The site on UPF0178 protein Exig_1155, a protein from Bacillota, poses a mixed chemical problem. Greasy side chains that want to be covered lie among acidic ones that want a positive partner, with histidines and a few basic residues close by. A binder has to bury the first group without leaving the second unpaired. The one used here is a small helical protein of 86 residues, and its second and third helices face the target.

Target sequence: MKIWIDADGCPVVDLTIRLSRGYEVFLVCDTAHQFNRAGATTITIGQGHDAVDFAIVNRMAPGDIVVTQDYGLAALALARKGQAIDQNGRVFTNENIDFLLHTRHVGQEIRRAGGRTKGPKKRTRQEDASFEQSFSRLLTEKTD

Starting binder sequence: DYERELERLIAEFGLSKDNPRQRRYYDYIMAFGRRFYRIIDRLEEDARRNGRGDDPAAREPVEEMKEAFLKRLRRHLRFARERLRR

Modelled complex:
């Protein structure tokens, strides 16, 4: 089982690497924003809308985990019999893609109507904890 | 052509680019389907360029992806139809 990180704009790269000890971890990023991390292999892609998709889908195997916030890439990973999870710990499934579109529409309306922006645009500890819980579950369920 | 197949399938579920309430959803689903088929084309081309165009081990995963994607797309369209039929 390999771990694929859609690294551009991903706030959980270091956390994912820590949680993935004993697995091969790949960071997929474009040539304009290369970065390297101990414990992961960086795959640098060209610019283009399809570049990250091809790099991951062509190389991944069934059971691999893709970390991404992009529903399109998540759907491709699921079509490869892989797994997909976003930076907040939401595991993508065939069923929840439709539910996510509905929830996103309703959730955006609720936030605009009565919610307030909570502090800066940076991640919270609760968001990291949610990702850690869900990602660790994916790792352990596959090993059983 | 994959785009014609996508447009026909979306219309079969009653989604229209001419309905303002459905337009954002229609555009999203079209982009989703195009993205999938572009990757399929690239996987098939990569296999041909590497002399594996007739190799069952290279072709079978791609055919399985196509089947899984179409099944998902139909479920996605049914879900959208139920939410947007008004």
């Amino acid at each position: 089982m390999k771990i694929w990180i859609d690294a551009d704009g991903c706030p959980v790269v270091d956390l994912t690497i820590r949680l993935s000890r004993g697995y091969e971890v790949f960071l997929v990023c474009d040539t304009a924003h290369q970065f390297n991390r101990a414990g992961a292999t960086t795959i640098t892609i060209g610019q283009g809308h399809d570049a990250v998709d091809f790099a991951i889908v062509n190389r991944m195997a069934p059971g691999d985990i893709v970390v991404t916030q992009d529903y399109g890439l998540a759907a491709l990973a699921l079509a490869r019999k892989g797994q997909a999870i976003d930076q907040n710990g939401r595991v993508f499934t065939n069923e929840n893609i439709d539910f996510l579109l509905h929830t996103r529409h309703v959730g955006q309306e609720i936030r605009r109507a009565g919610g307030r922006t909570k502090g800066p645009k940076k991640r919270t500890r609760q968001e990291d904890a949610s990702f850690e819980q869900s990602f660790s579950r994916l790792l352990t369920e596959k090993t059983d | 052509d994959y785009e014609r197949e996508l447009e026909r399938l979306i219309a079969e579920f009653g989604l229209s680019k001419d309905n303002p309430r459905q337009r954002r959803y229609y555009d999203y689903i079209m982009a989703f389907g195009r993205r999938f088929y572009r990757i399929i084309d690239r996987l098939e081309e990569d296999a041909r360029r590497n002399g594996r165009g007739d190799d069952p081990a290279a072709r079978e995963p791609v055919e399985e992806m196509k089947e899984a994607f179409l099944k998902r797309l139909r479920r996605h369209l049914r879900f959208a139809r139920e939410r947007l039929r008004r």

Every structure and every outcome below is computed by a structure prediction model; none has been measured in an experiment.

In the starting model, the binder's helix 2 lays I39, R42 and L43 over the target's F54 and its neighbors, while R35 and R38 form salt bridges with the target's acids D53, D70 and D50. Helix 3 adds M65 near the target's V57, A79 and R80, and H76 and F79 near D98, F99, L101 and H102. This design is the first baseline.

The first mutant carries two changes in the binder, R42->K on helix 2 and M65->E on helix 3. It ranks far worse, and the baseline stands. R42 had covered the target's F54, and M65 had touched V57, A79 and R80. The model no longer places the binder reliably, so there are no new contacts to read. A charge replacing greasy M65 may be part of the trouble, but the two changes are not separated.

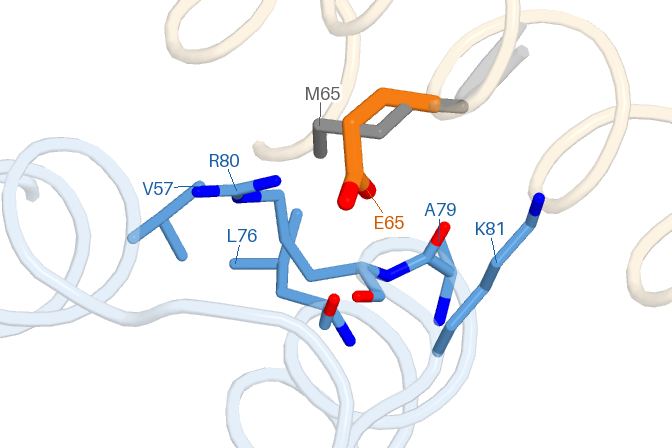
Binder change M65->E, with the old side chain gray, the new one orange and the target's V57, L76, A79, R80 and K81 blue, laid onto the earlier design's pose. Here and below, any dashes link polar atoms that lie close in one sampled model; a bond that most other predictions lack is treated as absent in the text.

Another mutant combines I39->Y and D46->S on helix 2 with H76->W on helix 3. Predicted binding is far weaker, so the baseline is kept. I39 had sat among the target's D53, F54, V57 and L76, D46 against F54, and H76 against D98 and L101. Again the predicted placement is unreliable. Two of the new side chains are much bulkier than the old, which perhaps crowds a close fit, though no single change can be blamed.

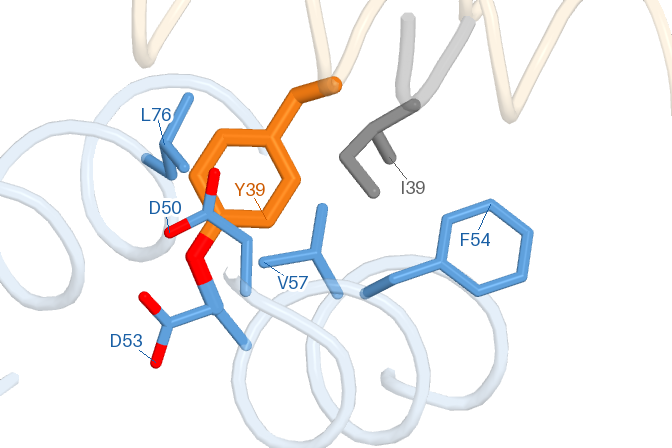
Binder change I39->Y, with the target's D50, D53, F54, V57 and L76.

M65->L is a single change on helix 3. It ranks about the same as the baseline and is not carried forward. L65 still touches the target's A79 and R80 but loses V57. Nearby, R72 gains a contact with I97, while E64 loses its salt bridge with K81. One greasy side chain replaces another, which probably explains why so little shifts.

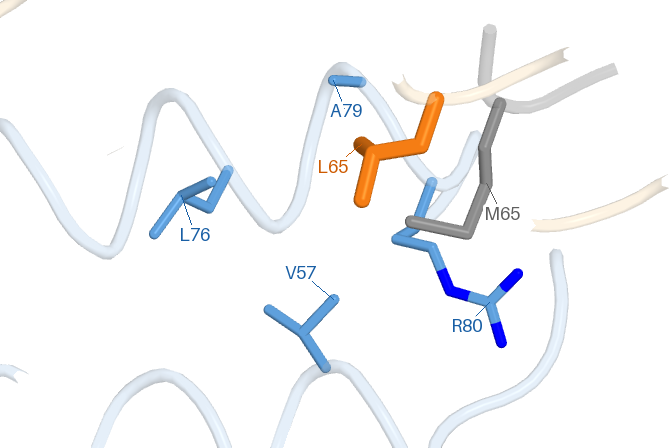
Binder change M65->L, with the target's V57, L76, A79 and R80.

The next mutant pairs L43->D on helix 2 with R83->E on helix 3. It ranks far worse, and the baseline is unchanged. L43 had rested on the target's F54 and N58, whereas R83 had only a marginal contact with H102. No trustworthy pose remains. An acid is a poor replacement for a greasy side chain against F54, a likely factor, although R83->E could contribute.

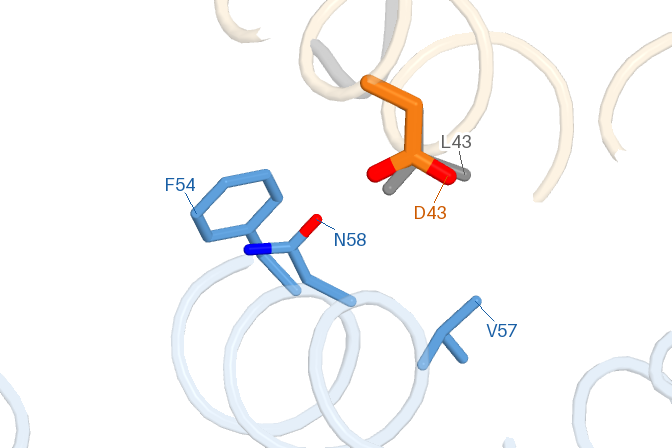
Binder change L43->D, with the target's F54, V57 and N58, laid onto the earlier design's pose.

F79->Y, alone on helix 3, leaves the predicted ranking essentially level, and the baseline stays. F79 had touched the target's F99 and H102; Y79 keeps only H102. The ring is retained and a hydroxyl added, so the aromatic character that faces H102 is presumably what matters most in this swap.

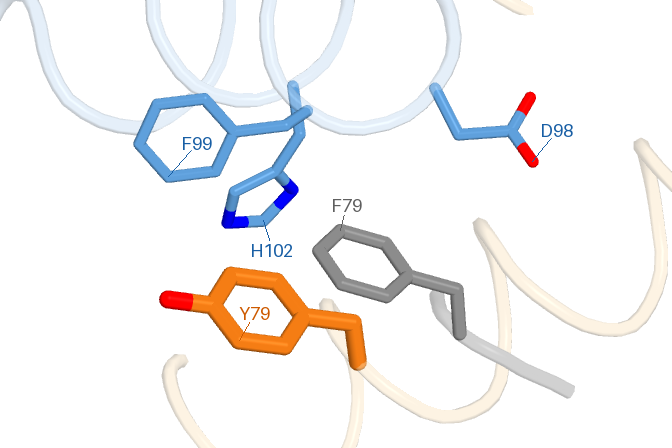
Binder change F79->Y, with the target's D98, F99 and H102.

Two changes come together in A47->R, on helix 2, and R52->L, in the loop after it. This mutant ranks better and becomes the new baseline. Neither original residue had a steady contact with the target. R47 now hydrogen-bonds to the target's N58, and I39 also touches D50; L52 still touches nothing. The new polar contact is a plausible source of the gain, but R52->L was not tested apart from it.

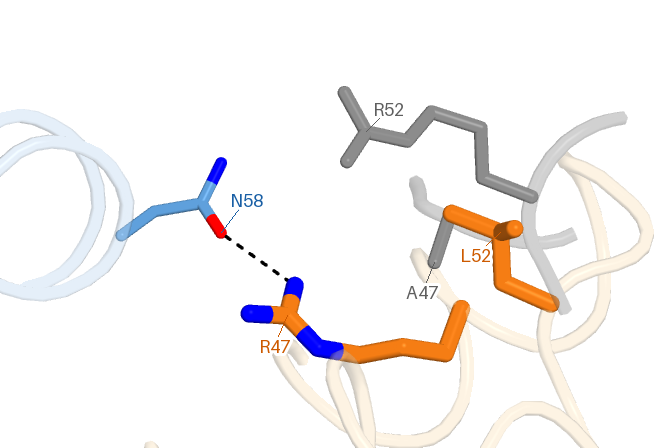
Binder changes A47->R and R52->L, with the target's N58.

On that baseline, D46->L on helix 2 is joined by A80->R on helix 3. The pair is expected to hurt badly and is dropped. D46 had lain against the target's F54, and A80 had grazed H102. With no dependable pose, the contacts do not explain the loss. Greasy L46 might have been expected to suit F54, so the large new side chain at position 80 is a suspect, not a proven cause.

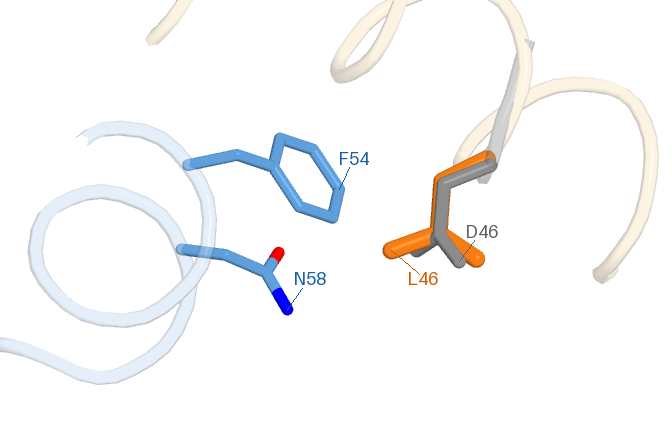
Binder change D46->L, with the target's F54 and N58.

Y28->G strips a helix 2 position of its side chain. The mutant ranks about the same, and the baseline is retained. Y28 had contacted the target's L101 and H105; G28 keeps only a trace of H105. Y25 picks up H102, while I39 loses D50. The new Y25 contact may offset part of what the tyrosine gave.

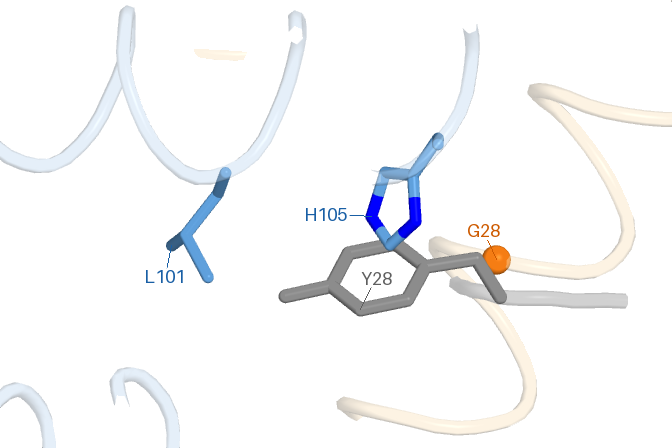
Binder change Y28->G, with the target's L101 and H105.

L43->N on helix 2 and H76->R on helix 3 make up the following mutant. Predicted binding is far weaker, and the baseline holds. L43 had covered the target's F54 and N58; H76 had hydrogen-bonded to the backbone of D98 and touched D98, L101 and H102. The pose is lost. Swapping a greasy residue for a polar one beside F54 fits the result, but H76->R is equally untested alone.

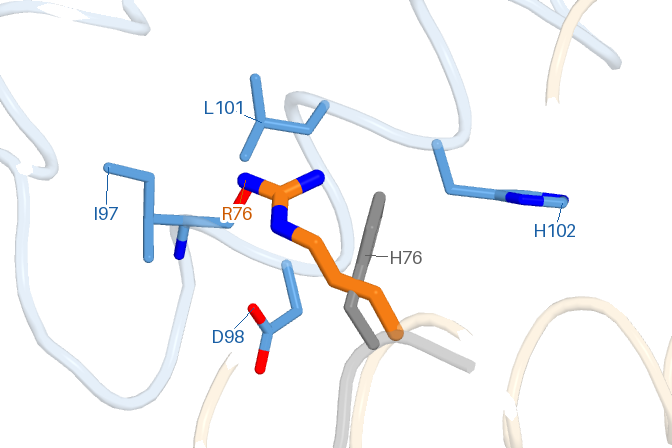
Binder change H76->R, with the target's I97, D98, L101 and H102, laid onto the earlier design's pose.

Three changes follow: R24->H and R42->D on helix 2, and M65->Q on helix 3. The mutant ranks worse, so the baseline remains. H24 gains a hydrogen bond to the target's E109, and Y25 gains one to H102. D42 still touches F54, but Q65 keeps only R80, having lost V57 and A79. L43 also loses F54, and R38 and I39 lose D50. Reduced greasy contact probably outweighs the new polar ones; which change is responsible stays open.

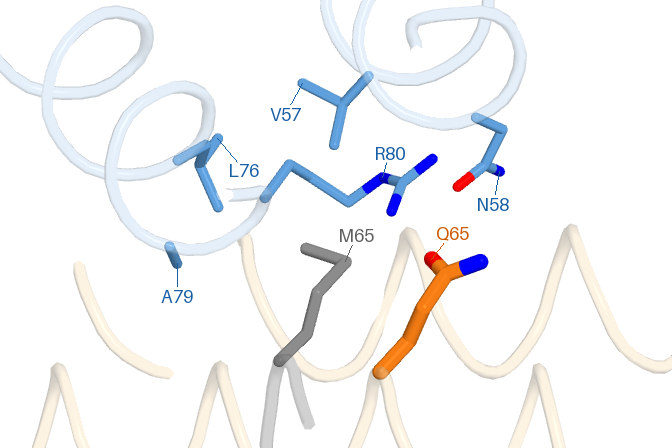
Binder change M65->Q, with the target's V57, N58, L76, A79 and R80.

Another triple joins L43->N and R47->Q on helix 2 with F79->D on helix 3. It ranks far worse and is not carried forward. Before the changes, L43 met the target's F54 and N58, R47 hydrogen-bonded to N58, and F79 met H102. None of this survives in a reliable pose. Two greasy side chains become polar or charged at once, a reasonable explanation that cannot be divided among them.

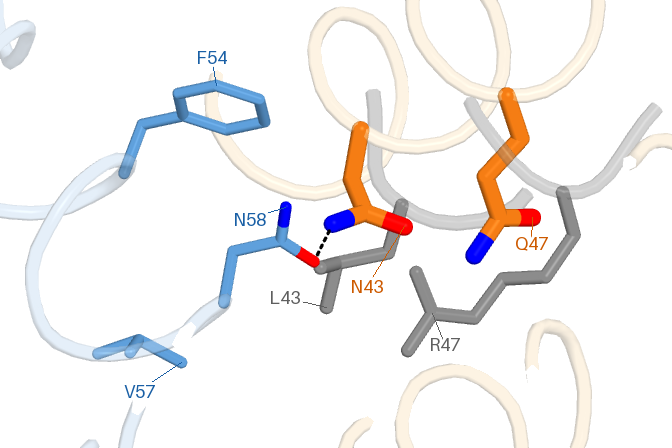
Binder changes L43->N and R47->Q, with the target's F54, V57 and N58.

F36->W is a single change in helix 2. It ranks better and becomes the new baseline. F36 had touched only the target's L76; W36 reaches A75, L76 and A79. Y25, R35 and P61 gain contacts with H102, H49 and R80, while F32 loses A75 and I39 loses D50. The larger aromatic ring likely helps by covering more of the greasy surface.

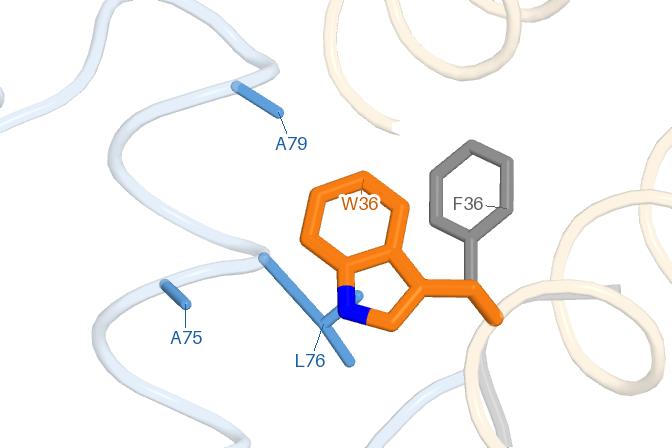
Binder change F36->W, with the target's A75, L76 and A79.

The next mutant brings back Y28->G and adds D46->E, both on helix 2, with H76->Q on helix 3. It is predicted to bind more strongly and is the new baseline. E46 keeps its place against the target's F54. Q76 still touches D98 and L101, but trades its hydrogen bond to D98 for one to H105. Y25 gains a hydrogen bond to H102, F32 reaches L101 and R83 reaches V106, while E64 loses a salt bridge with R80. Y28->G alone was neutral on an earlier baseline, so the gain may lie in the other changes or in the combination.

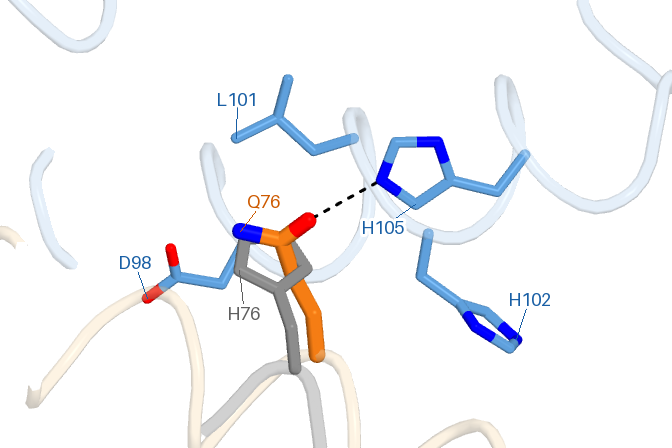
Binder change H76->Q, with the target's D98, L101, H102 and H105.

R35->Y tests helix 2 where it faces the target's acids. The mutant ranks worse, and the baseline stands. R35 had salt bridges with D53 and D70 and lay against G72. Y35 touches D50, D53, G72 and L76 and hydrogen-bonds to D53, yet it has no positive charge to pair with either acid. That loss is the likeliest reason, since the tyrosine is not short of contacts.

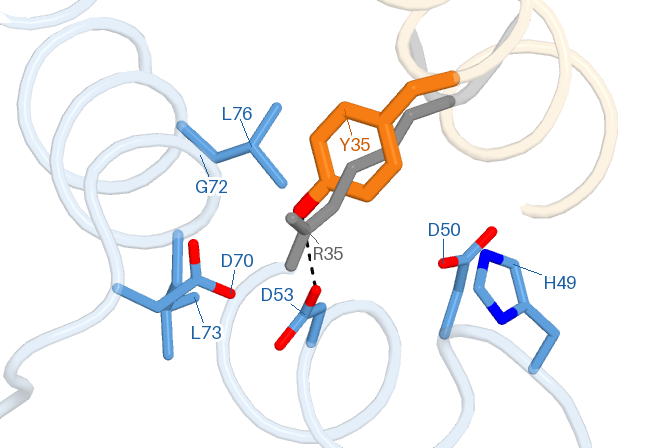
Binder change R35->Y, with the target's H49, D50, D53, D70, G72, L73 and L76.

Two helix 3 changes, P61->I and F79->R, are made together. The result is expected to hurt severely, and the baseline is kept. I61 holds the same contact with the target's R80 as P61 did. F79 had touched D98, F99 and H102, but R79 keeps only H102. R75 also loses its hydrogen bond to the backbone of N94, and Q76 loses D98. Loss of the greasy ring at 79 is the more likely culprit, although the pair was not split.

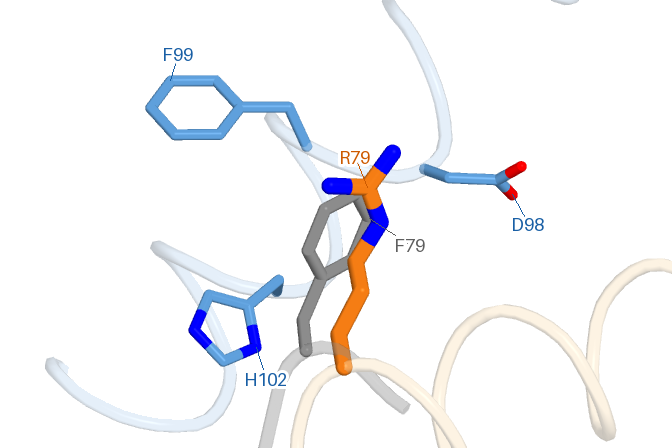
Binder change F79->R, with the target's D98, F99 and H102.

M65->I returns to the middle of helix 3. It ranks about the same, so the baseline does not move. I65 keeps both of M65's contacts, with the target's V57 and R80. E64 forms a salt bridge with R80 and R72 touches I97, while I39 loses V57. Similar greasy character plausibly accounts for the even result.

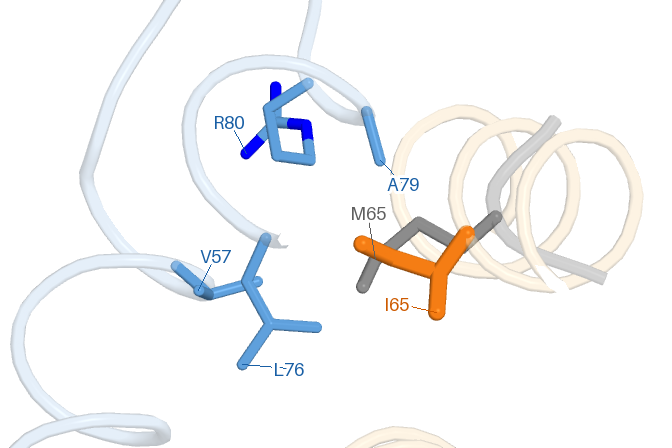
Binder change M65->I, with the target's V57, L76, A79 and R80.

I39->V on helix 2 is paired with R75->T on helix 3. Predicted binding is about equal, and the baseline is retained. V39 keeps the target's D53 and V57 but loses F54. T75 still touches D98, without R75's salt bridge to it or hydrogen bond to the backbone of N94. Q76 gains hydrogen bonds to the backbones of D98 and H102, which may compensate in part.

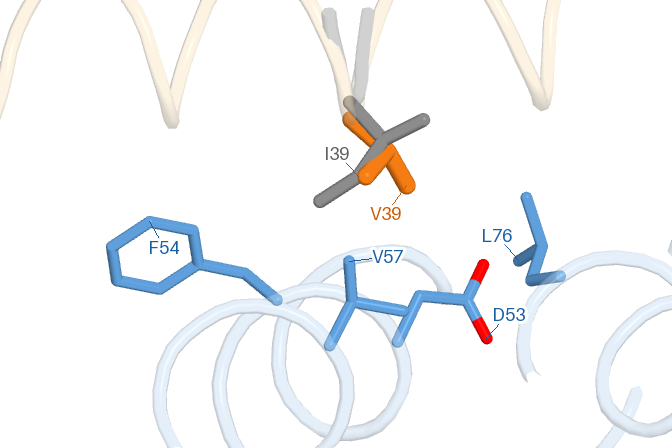
Binder change I39->V, with the target's D53, F54, V57 and L76.

The best design overall is therefore the one carrying Y28->G, F36->W, D46->E, A47->R, R52->L and H76->Q. It ranks far better than the starting design.

Best binder sequence: DYERELERLIAEFGLSKDNPRQRRYYDGIMAFGRRWYRIIDRLEEERRRNGLGDDPAAREPVEEMKEAFLKRLRRQLRFARERLRR

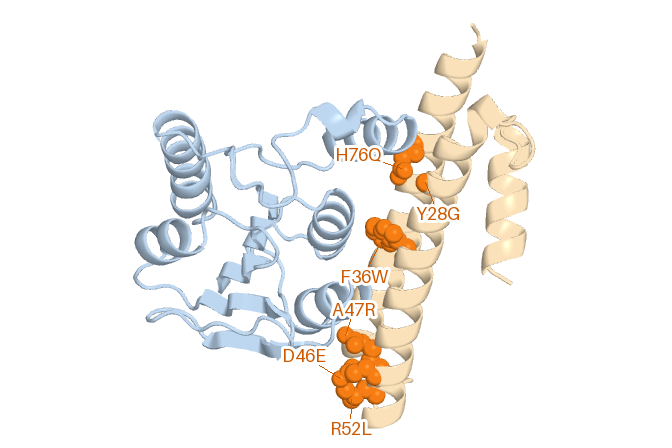
The whole complex, with the target pale blue, the binder pale orange and the side chains that differ from the start shown as orange spheres.

For this target, the predictions favor a binder whose helix 2 covers the greasy surface and answers the acids beside it. Position 36 favors a large aromatic: tryptophan over the target's A75, L76 and A79 is the clearest single gain. Position 35 favors arginine, facing D53 and D70; tyrosine there is expected to hurt even with many contacts. Leucine at 43, against F54 and N58, looks worth keeping, since every mutant with aspartate or asparagine there ranks far worse, though always alongside other changes. Position 39 tolerates valine in a paired test, while tyrosine appears only in a failing triple.

On helix 3, position 65 accepts methionine, leucine or isoleucine about equally; glutamate and glutamine appear only in mutants that rank worse. Position 79 favors an aromatic, phenylalanine or tyrosine, and both mutants with a charged residue there fall far behind, again in combination. Glutamine at 76, near D98, L101 and H105, belongs to a winning set, whereas tryptophan and arginine occur only in losing ones.

Polar additions at the edge look useful but less certain: arginine at 47 reaches N58, and glutamate at 46 keeps contact with F54, each within a group of changes. Position 28 seems not to need its tyrosine. What the predictions advise against is placing polar or charged side chains where greasy ones cover the target, or giving up the positive charge that faces its acids.